# Side-chain replacements in a minibinder against 2-keto-4-pentenoate hydratase

The target is 2-keto-4-pentenoate hydratase from Pseudoalteromonas.

Target sequence: MNNSIQLKLIATHLLAQREENPARSNFPKELVLDSTDDAIEVQKLMIYLNDQTVYGWKCMLPLDDGSIILAPLLHAPIKQAENCPLYTTNNKALIEPEIAFILQSDLPSNKTYTNEDVDTAFASAHLALELIQKRFDEDTPSTHIEKLADGLSNQGVYLGPQIDKAKAYKASTVNINVKQTELELNLAGVHPAELAQLPLYWAVNYLSAKGINLKAGQVFITGSYCGVVELNTDQLTTFSYEDLGSVSTTFLSK

Starting minibinder sequence: MTNDETIKVVEQLQEDNKEKISHVGQGRLNAVIKIAQKMLDDGMITSDEAILIMKSWIKVVLR

Here is the predicted structure of the unmutated complex.
């Protein structure tokens, strides 16, 4: 099979699977995806098939083994809504508390950007909740490359209030309180890159080298302070990031 | 084969398997047809490739 048609089959599968819950199947065994470059090409095909629309990126620094943590946000951020609909896993909302940076000016592809260029282009910071959907069958192992192509479990972002960018740049740790009706968690959050802006510097240049244009208005989320937090639906939920601010919504099962 | 004729073939493959496919599986195949239509109209795939995509997907949803 031509590699080009194989990547199109994979992109078609992954897009169709996003709108179904629970996910039933991993890749068909005849479809092989075993390189980072091919996974990124699948992401580009999925953007194309998503009406050529990308709302931003989730990103982290590459892992110690060289694995890439980068995926497009294919769904519009939910902003200041009372309710946050999502697909649940085992009847729970899976949430990653993060910081988002908003791109204020276009960054054309095939350029190298300095840290100062990136700092200027990402003029605002927000609290953000990454919405997680497990799309692969747990009984059949999937590889990192396959998960990368799929978008690393992302089903969206709830965009919280704007916060002080200088404080966001210094928030290597943050205590996060999560409160629902009869649940309260106090989490000692640690940014996985040590500083929330570091993944931006890497991701902007990686995407530029892959021929991807970045557009003003795109939202970049740079890693969870607390991994995945499992929460009840149908209850007002408040995330309080100590010294940064708070965000509240009610998660609803789709 | 025209693009319209190709999509009718793809839709007929779905109809031919209708009794074996769950409601959820039918929803998946509806999405696949829309994706194949877009790629076909944009010249990204041929008629044979569109039919291959649909046959592969029917195999997946019949599991």
């Amino acid at each position: 099979m031509n590699n080009s048609i194989q990547l199109k089959l994979i992109a078609t599968h992954l897009l169709a699977q996003r709108e179904e819950n629970p996910a039933r199947s991993n890749f068909p065994k005849e479809l092989v995806l075993d390189s980072t470059d091919d996974a990124i090409e699948v992401q580009k095909l999925m953007i194309y098939l998503n009406d050529q629309t990308v709302y931003g990126w989730k990103c982290m620094l590459p892992l110690d083994d060289g694995s890439i943590i980068l995926a497009p946000l294919l769904h519009a951020p939910i902003k200041q809504a009372e309710n946050c609909p999502l697909y649940t896993t085992n009847n729970k909302a899976l949430i990653e508390p993060e910081i988002a940076f908003i791109l204020q000016s276009d960054l054309p592809s095939n350029k190298t950007y300095t840290n100062e260029d990136v700092d200027t282009a990402f003029a605002s910071a927000h609290l953000a909740l990454e919405l997680i959907q497990k799309r692969f069958d747990e009984d059949t192992p999937s590889t990192h490359i396959e998960k990368l192509a799929d978008g690393l479990s992302n089903q969206g972002v709830y965009l919280g209030p704007q916060i002080d960018k200088a404080k966001a740049y210094k928030a290597s740790t943050v205590n996060i309180n999560v409160k629902q009706t009869e649940l309260e968690l106090n989490l000692a959050g640690v940014h996985p890159a040590e500083l929330a802006q570091l993944p931006l510097y890497w991701a902007v240049n990686y995407l530029s080298a892959k021929g991807i244009n970045l557009k003003a208005g795109q939202v970049f989320i740079t890693g969870s302070y607390c991994g995945v937090v499992e929460l009840n639906t149908d209850q007002l939920t408040t995330f309080s990031y100590e010294d940064l601010g708070s965000v509240s919504t009610t998660f609803l099962s789709k | 084969m025209t693009n319209d004729e190709t999509i009718k073939v793809v839709e007929q493959l779905q109809e031919d398997n209708k009794e074996k496919i769950s409601h959820v599986g039918q929803g998946r195949l509806n999405a696949v047809i829309k994706i194949a239509q877009k790629m076909l109209d944009d010249g990204m795939i041929t008629s044979d490739e569109a039919i291959l995509i649909m046959k592969s997907w029917i195999k997946v949803v019949l599991r």

All structures and binding outcomes described here are computed predictions, not measurements.

## E49D

Next to the starting design, the E49D variant is predicted to bind the target about equally well. E49, in the binder's third helix, rests against target I5, and aspartate maintains that contact. The replacement preserves the negative charge and removes one methylene group, so the extra reach of glutamate appears unnecessary. The starting sequence remains the working design.

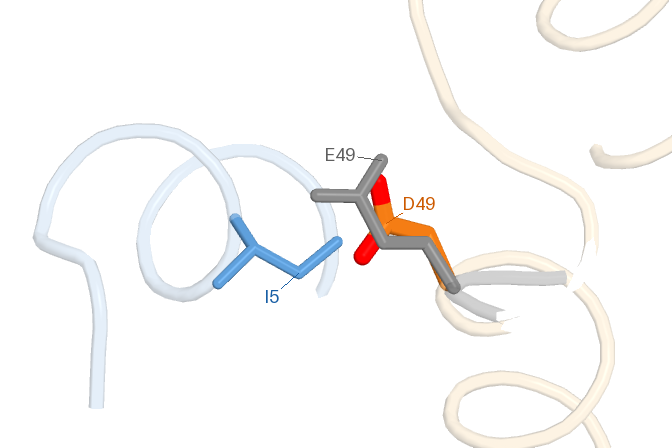
E49D is shown beside target I5, with the old side chain in gray, the new one in orange and the target residue in blue. Each close-up shows one of several predicted models, with close polar atoms joined by dashes; a bond that most other predictions lack is treated as absent in the text.

## Q14R/L62A

Within the binder, the Q14R/L62A change leaves predicted affinity essentially unaltered. Position 14 lies in the first helix and position 62 in the third, and neither touches the target consistently before or after replacement. Elsewhere, the salt bridge between binder R28 and target E20 disappears, which suggests that this ion pair contributes little. Neither replacement is kept.

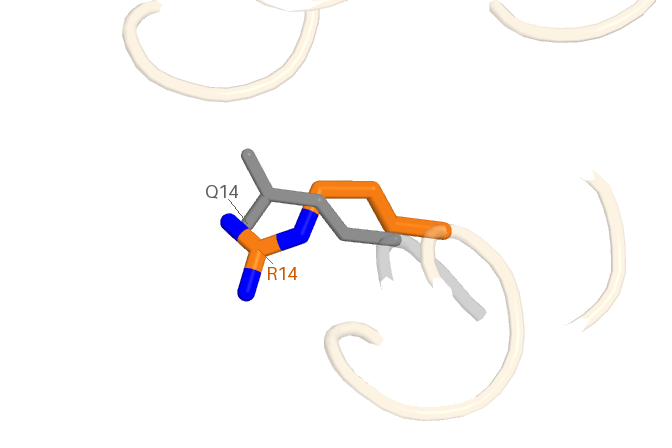
The Q14R site is shown, with no target residue near enough to be drawn.

## M44W

M44W is predicted to be unfavorable for binding. M44 occupies the loop between the binder's second and third helices, where its side chain meets target Y48 and its backbone forms a hydrogen bond with target K8. With tryptophan, the binder cannot be placed reliably on the target, so the new contacts are unknown. A rigid indole may be unable to settle into a space that suits flexible methionine. The working design retains M44.

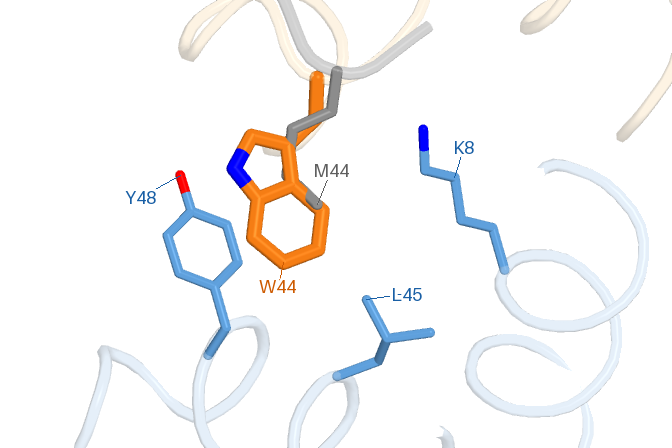
M44W is shown with target K8, L45 and Y48.

## D42K

Compared with the working design, the D42K variant has about the same predicted binding. D42, at the end of the second helix, lies against target Y48 and forms a hydrogen bond with it. Lysine preserves the contact but loses the bond. Nearby, binder I35 shifts from target L49 to L15, binder M44 gains target L49, and binder K38 loses target Y48. Tolerance of a charge reversal suggests that neither the acid nor its hydrogen bond is essential. The replacement is not adopted.

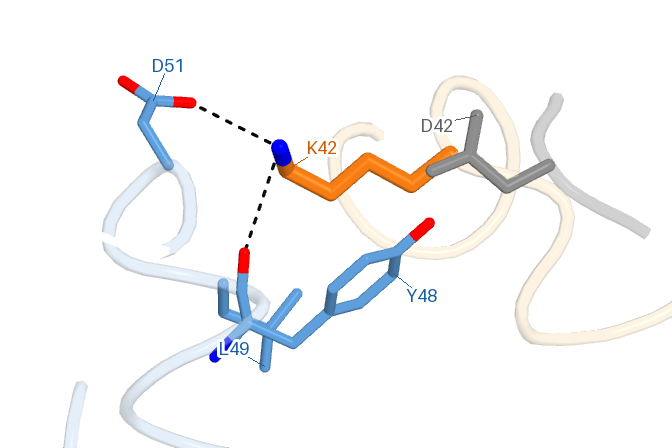
D42K is shown with target Y48, L49 and D51.

## M44T

The M44T change decreases the binder's predicted affinity for the target. The methionine contacts with target Y48 and K8 give way to an uncertain binding arrangement. Threonine is short, polar and branched close to the backbone, and may fail to reach the tyrosine ring. Because both a larger and a smaller residue do worse, this loop position probably depends on the length and flexibility of methionine, which stays in place.

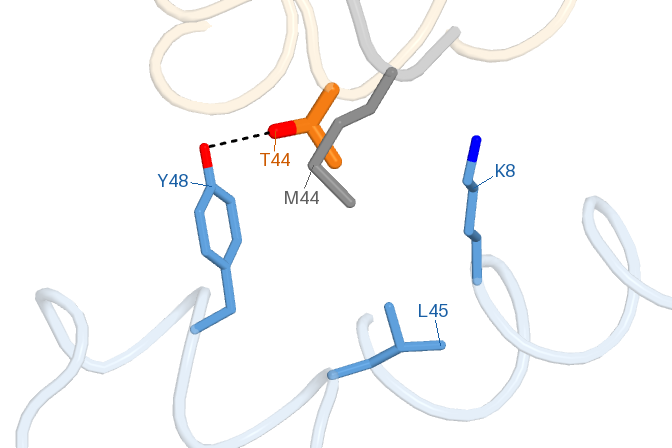
M44T is shown with target K8, L45 and Y48.

## M39I/E49D

M39I/E49D is unfavorable for predicted binding. In the working design, M39 extends from the second helix to target K8 and L49, while binder E49 meets target I5. The double variant has no dependable docked position. E49D alone is tolerated, so M39I is the likelier cause, although an effect of the combination cannot be excluded. Isoleucine is hydrophobic, but its shorter, branched shape may not span the distance to the target. Both replacements are discarded.

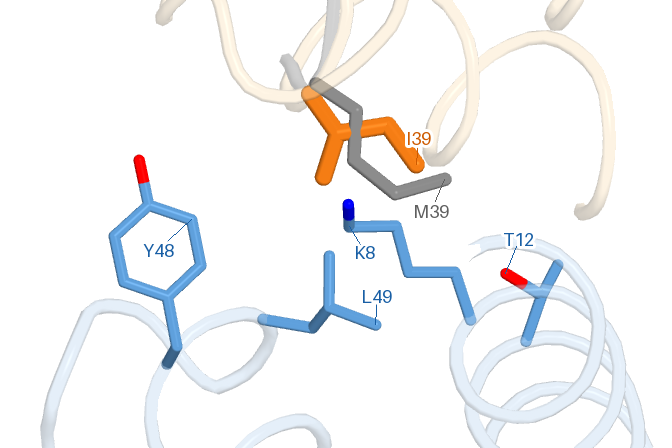
M39I is shown with target K8, T12, Y48 and L49.

## I45Y

Next to the working design, the I45Y variant is expected to bind the target less well. Binder I45 follows M44 in the loop and sits against target K8, whose long hydrocarbon stem offers a surface for nonpolar side chains. With tyrosine, the model does not settle on a trustworthy complex. The larger ring and its hydroxyl may crowd the site or disturb the loop. I45 is retained.

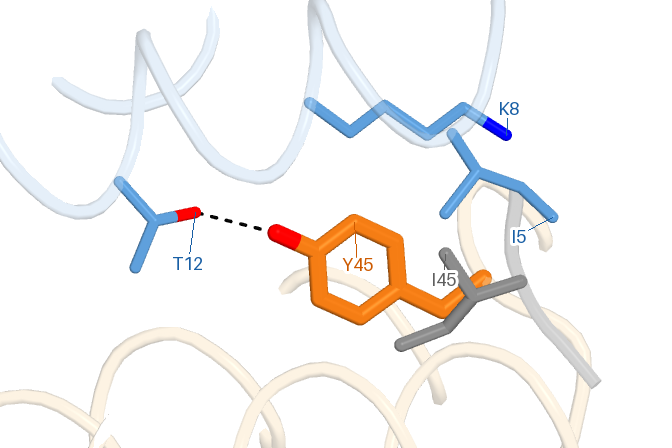
I45Y is shown with target I5, K8 and T12.

## V24D/R28A

The V24D/R28A change, in the second helix, increases predicted affinity. Binder V24 has no persistent target contact, whereas D24 reaches target N21. Binder R28 lies against target E20, forms a salt bridge with it and donates a hydrogen bond to target S25; A28 keeps only the simple contact with E20. Across the interface, binder I35 gains target L15, I53 gains T12 and W57 gains Q17, while binder V60 loses target P28.

Removing the long arginine may let the helices sit closer to the target, and aspartate may suit the polar surroundings of N21. The two replacements arrive together, so neither can be given the credit. Both enter the working design.

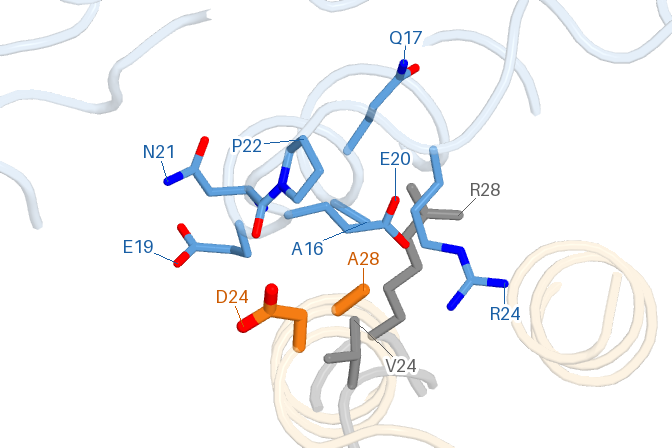
R28A and V24D are shown with target residues including A16, E20, N21 and R24.

## V61I

V61I is predicted to be favorable for binding. Near the end of the third helix, V61 only grazes target E20, and I61 makes a similarly marginal contact with target R24. Binder V60 regains target P28, while binder W57 loses a contact with target E20. These small changes do not clearly explain the gain, although the added methylene may adjust how the end of the helix sits. I61 is carried forward.

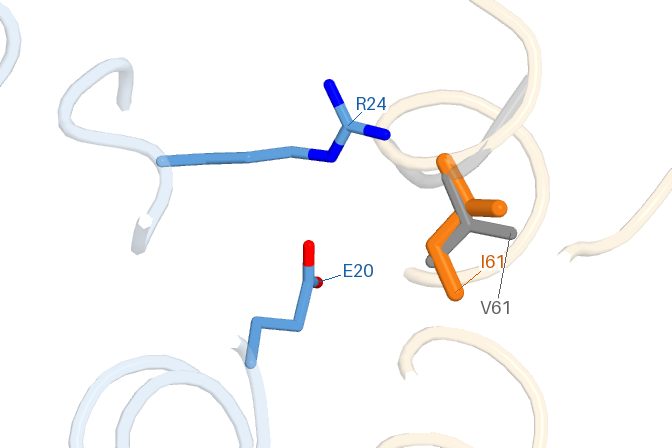
V61I is shown with target E20 and R24.

## I53K

Relative to the working design, the I53K variant is predicted to bind far worse. I53, in the middle of the third helix, fits against L9 and T12 on the target's N-terminal helix. Lysine leaves the binder without a credible placement. It would put a charge against a largely nonpolar patch and close to the like charge of target K8, which plausibly accounts for the size of the loss. I53 stays.

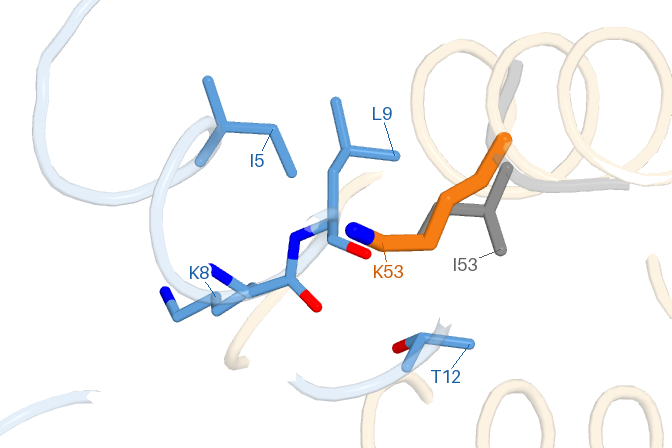
I53K is shown with target I5, K8, L9 and T12, with the variant overlaid on the earlier design's pose.

## Q26K

Within the binder, the Q26K change raises predicted affinity. Position 26 is in the second helix, and neither glutamine nor lysine has a lasting contact with the target. The contacts therefore do not explain the result; an indirect effect on the helix or on overall charge is possible. K26 joins the working design.

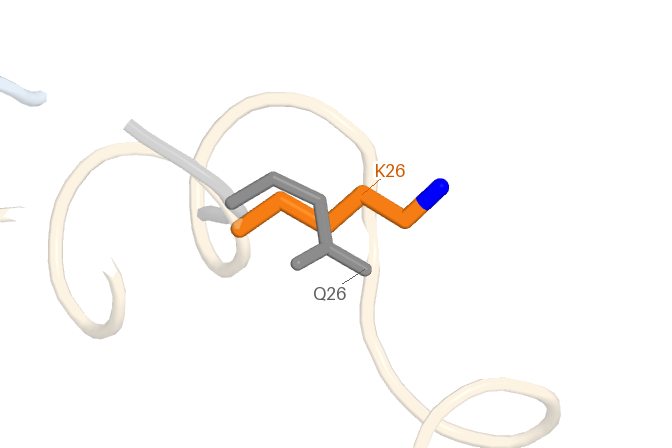
The Q26K site is shown, with no target residue within drawing range.

## V60I

V60I is unfavorable for binding in the model. V60, late in the third helix, nestles against target H13, R24 and P28. Isoleucine makes only glancing contact with target H13 and S25. The larger residue thus touches the target less, suggesting that valine already fills the available space and that extra bulk displaces this part of the helix. The working design keeps V60.

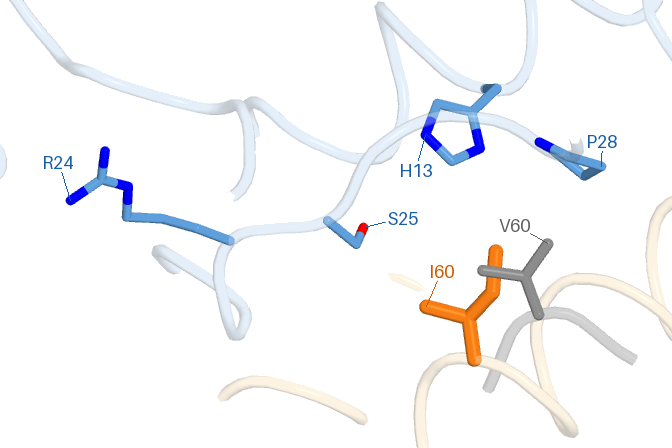
V60I is shown with target H13, R24, S25 and P28.

## D24M

Against the working design, the D24M variant shows weaker predicted binding. Aspartate and methionine both skim target E20, N21 and P22, so the contacts do not account for the difference. A small acidic residue may suit this polar edge, near target R24, better than a long hydrophobic one. D24 remains.

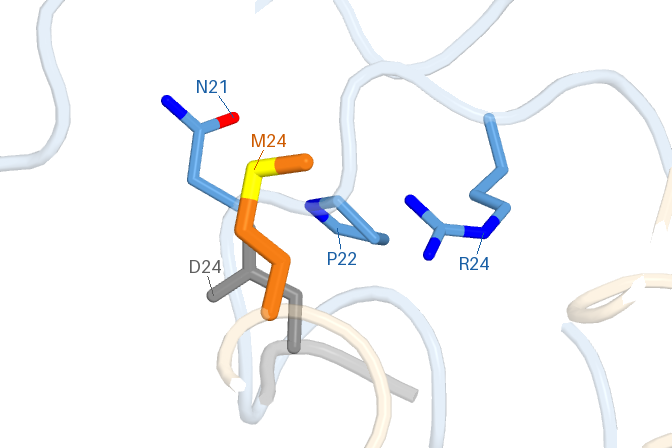
D24M is shown with target N21, P22 and R24.

## W57Y

The W57Y change increases the binder's computed affinity for the target. W57 projects from the third helix onto target H13, A16 and Q17. Tyrosine continues to cover H13 and A16 and adds a hydrogen bond to target E20, while binder I53 picks up target I5. The benefit probably comes from retaining an aromatic face against the target helix while placing a hydroxyl within reach of the carboxylate. Y57 is adopted.

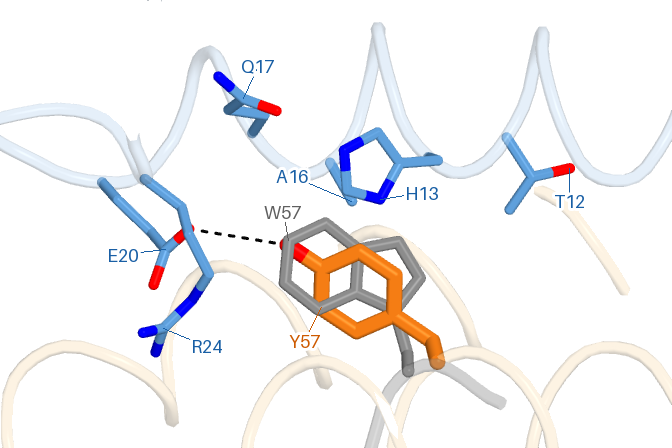
W57Y is shown with target residues including H13, A16, Q17 and E20.

## M39F

M39F is expected to be favorable for binding. Methionine contacts target K8 and L49, and phenylalanine keeps these while extending to target L45 and Y48. The ring appears to fill the hydrophobic hollow between two target helices more completely, consistent with the idea that the shorter isoleucine falls short here. The gain occurs even though binder M44 loses its backbone hydrogen bond to target K8 and binder V60 loses target P28. F39 is carried forward.

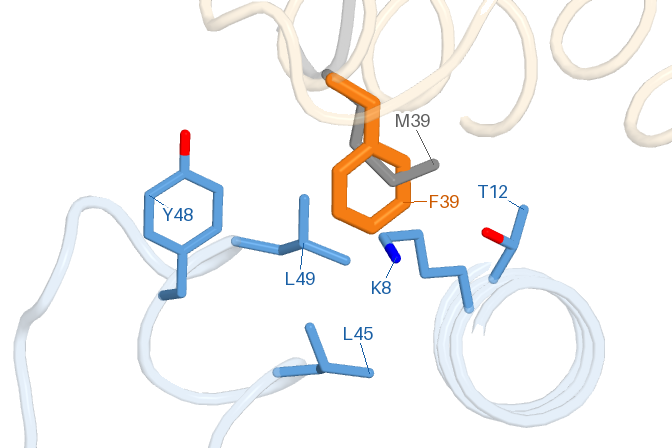
M39F is shown with target K8, T12, L45, Y48 and L49.

## A31L/S56M

Next to the working design, the A31L/S56M variant is predicted to bind about equally well. In the second helix, A31 touches target A16, whereas leucine reaches L15 and E19 instead. In the third, S56 forms a hydrogen bond with target H13, which methionine exchanges for contacts with target L9 and E30. Binder Y57 also loses a contact with target Q17. The new packing may simply offset what is lost, and the individual effects cannot be separated. Neither replacement is kept.

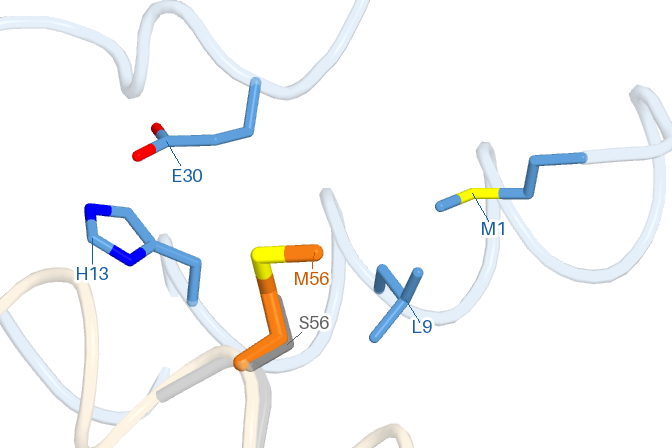
S56M is shown with target M1, L9, H13 and E30.

## A28H

The A28H change greatly decreases predicted affinity. Binder A28 sits against target A16 and E20, but histidine retains only E20. Binder D24 also loses target E20, I53 loses T12 and Y57 loses A16. New contacts of binder D42 with target Y48, Y57 with L9 and V60 with P28 do not compensate. The imidazole probably wedges the surfaces apart where a methyl group allows close approach, an interpretation that also fits the earlier gain when arginine is removed alongside V24D. A28 is retained.

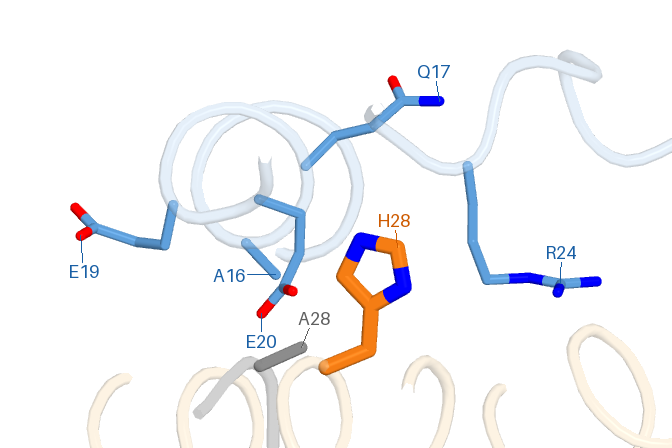
A28H is shown with target A16, Q17, E19, E20 and R24.

## Final design

The best design carries V24D/Q26K/R28A/M39F/W57Y/V61I. It is predicted to bind far better than the starting design, and its interface is modelled with confidence.

Final sequence: MTNDETIKVVEQLQEDNKEKISHDGKGALNAVIKIAQKFLDDGMITSDEAILIMKSYIKVILR

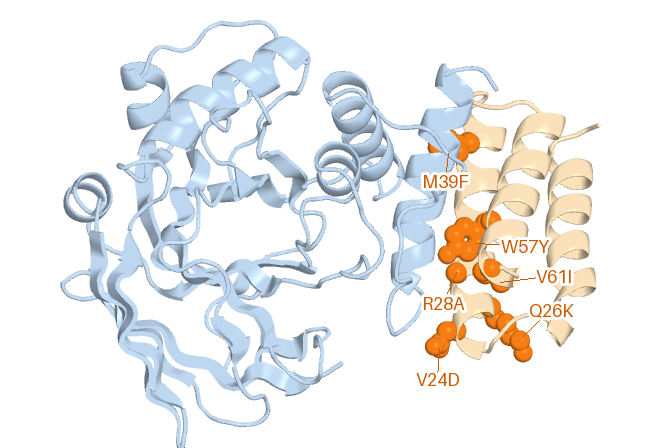
The whole final complex is shown with the target in pale blue, the binder in pale orange and the side chains that differ from the start as orange spheres.

## What the predictions favor

The predictions favor a binder whose second and third helices cover the target's N-terminal helix, from I5 to E20, and reach the adjoining patch of target L45, Y48 and L49. Binder position 39 does best with phenylalanine, which bridges these surfaces. Position 53 suits isoleucine against target I5, L9 and T12, and the loop prefers flexible M44 and aliphatic I45 around target K8 and Y48. Binder V32 and I35 add nonpolar contact with target T12, although their replacement is untested.

Toward target H13, A16 and E20, the preference is for close fit and well-placed polar groups: alanine at binder position 28, valine at 60, aspartate at 24, and a tyrosine at 57 that both covers the target helix and forms a hydrogen bond with E20. Binder K26 and I61 also improve predicted binding, for reasons the contacts leave open, while positions 42 and 49 tolerate the replacements tried singly.

The predictions disfavor a positive charge at binder position 53, added bulk at 28, 45 or 60, a long hydrophobic residue at 24, tryptophan or threonine at 44, and probably a short, branched residue at 39. Preserving every salt bridge or hydrogen bond appears to matter less than matching the shape of the target's surface.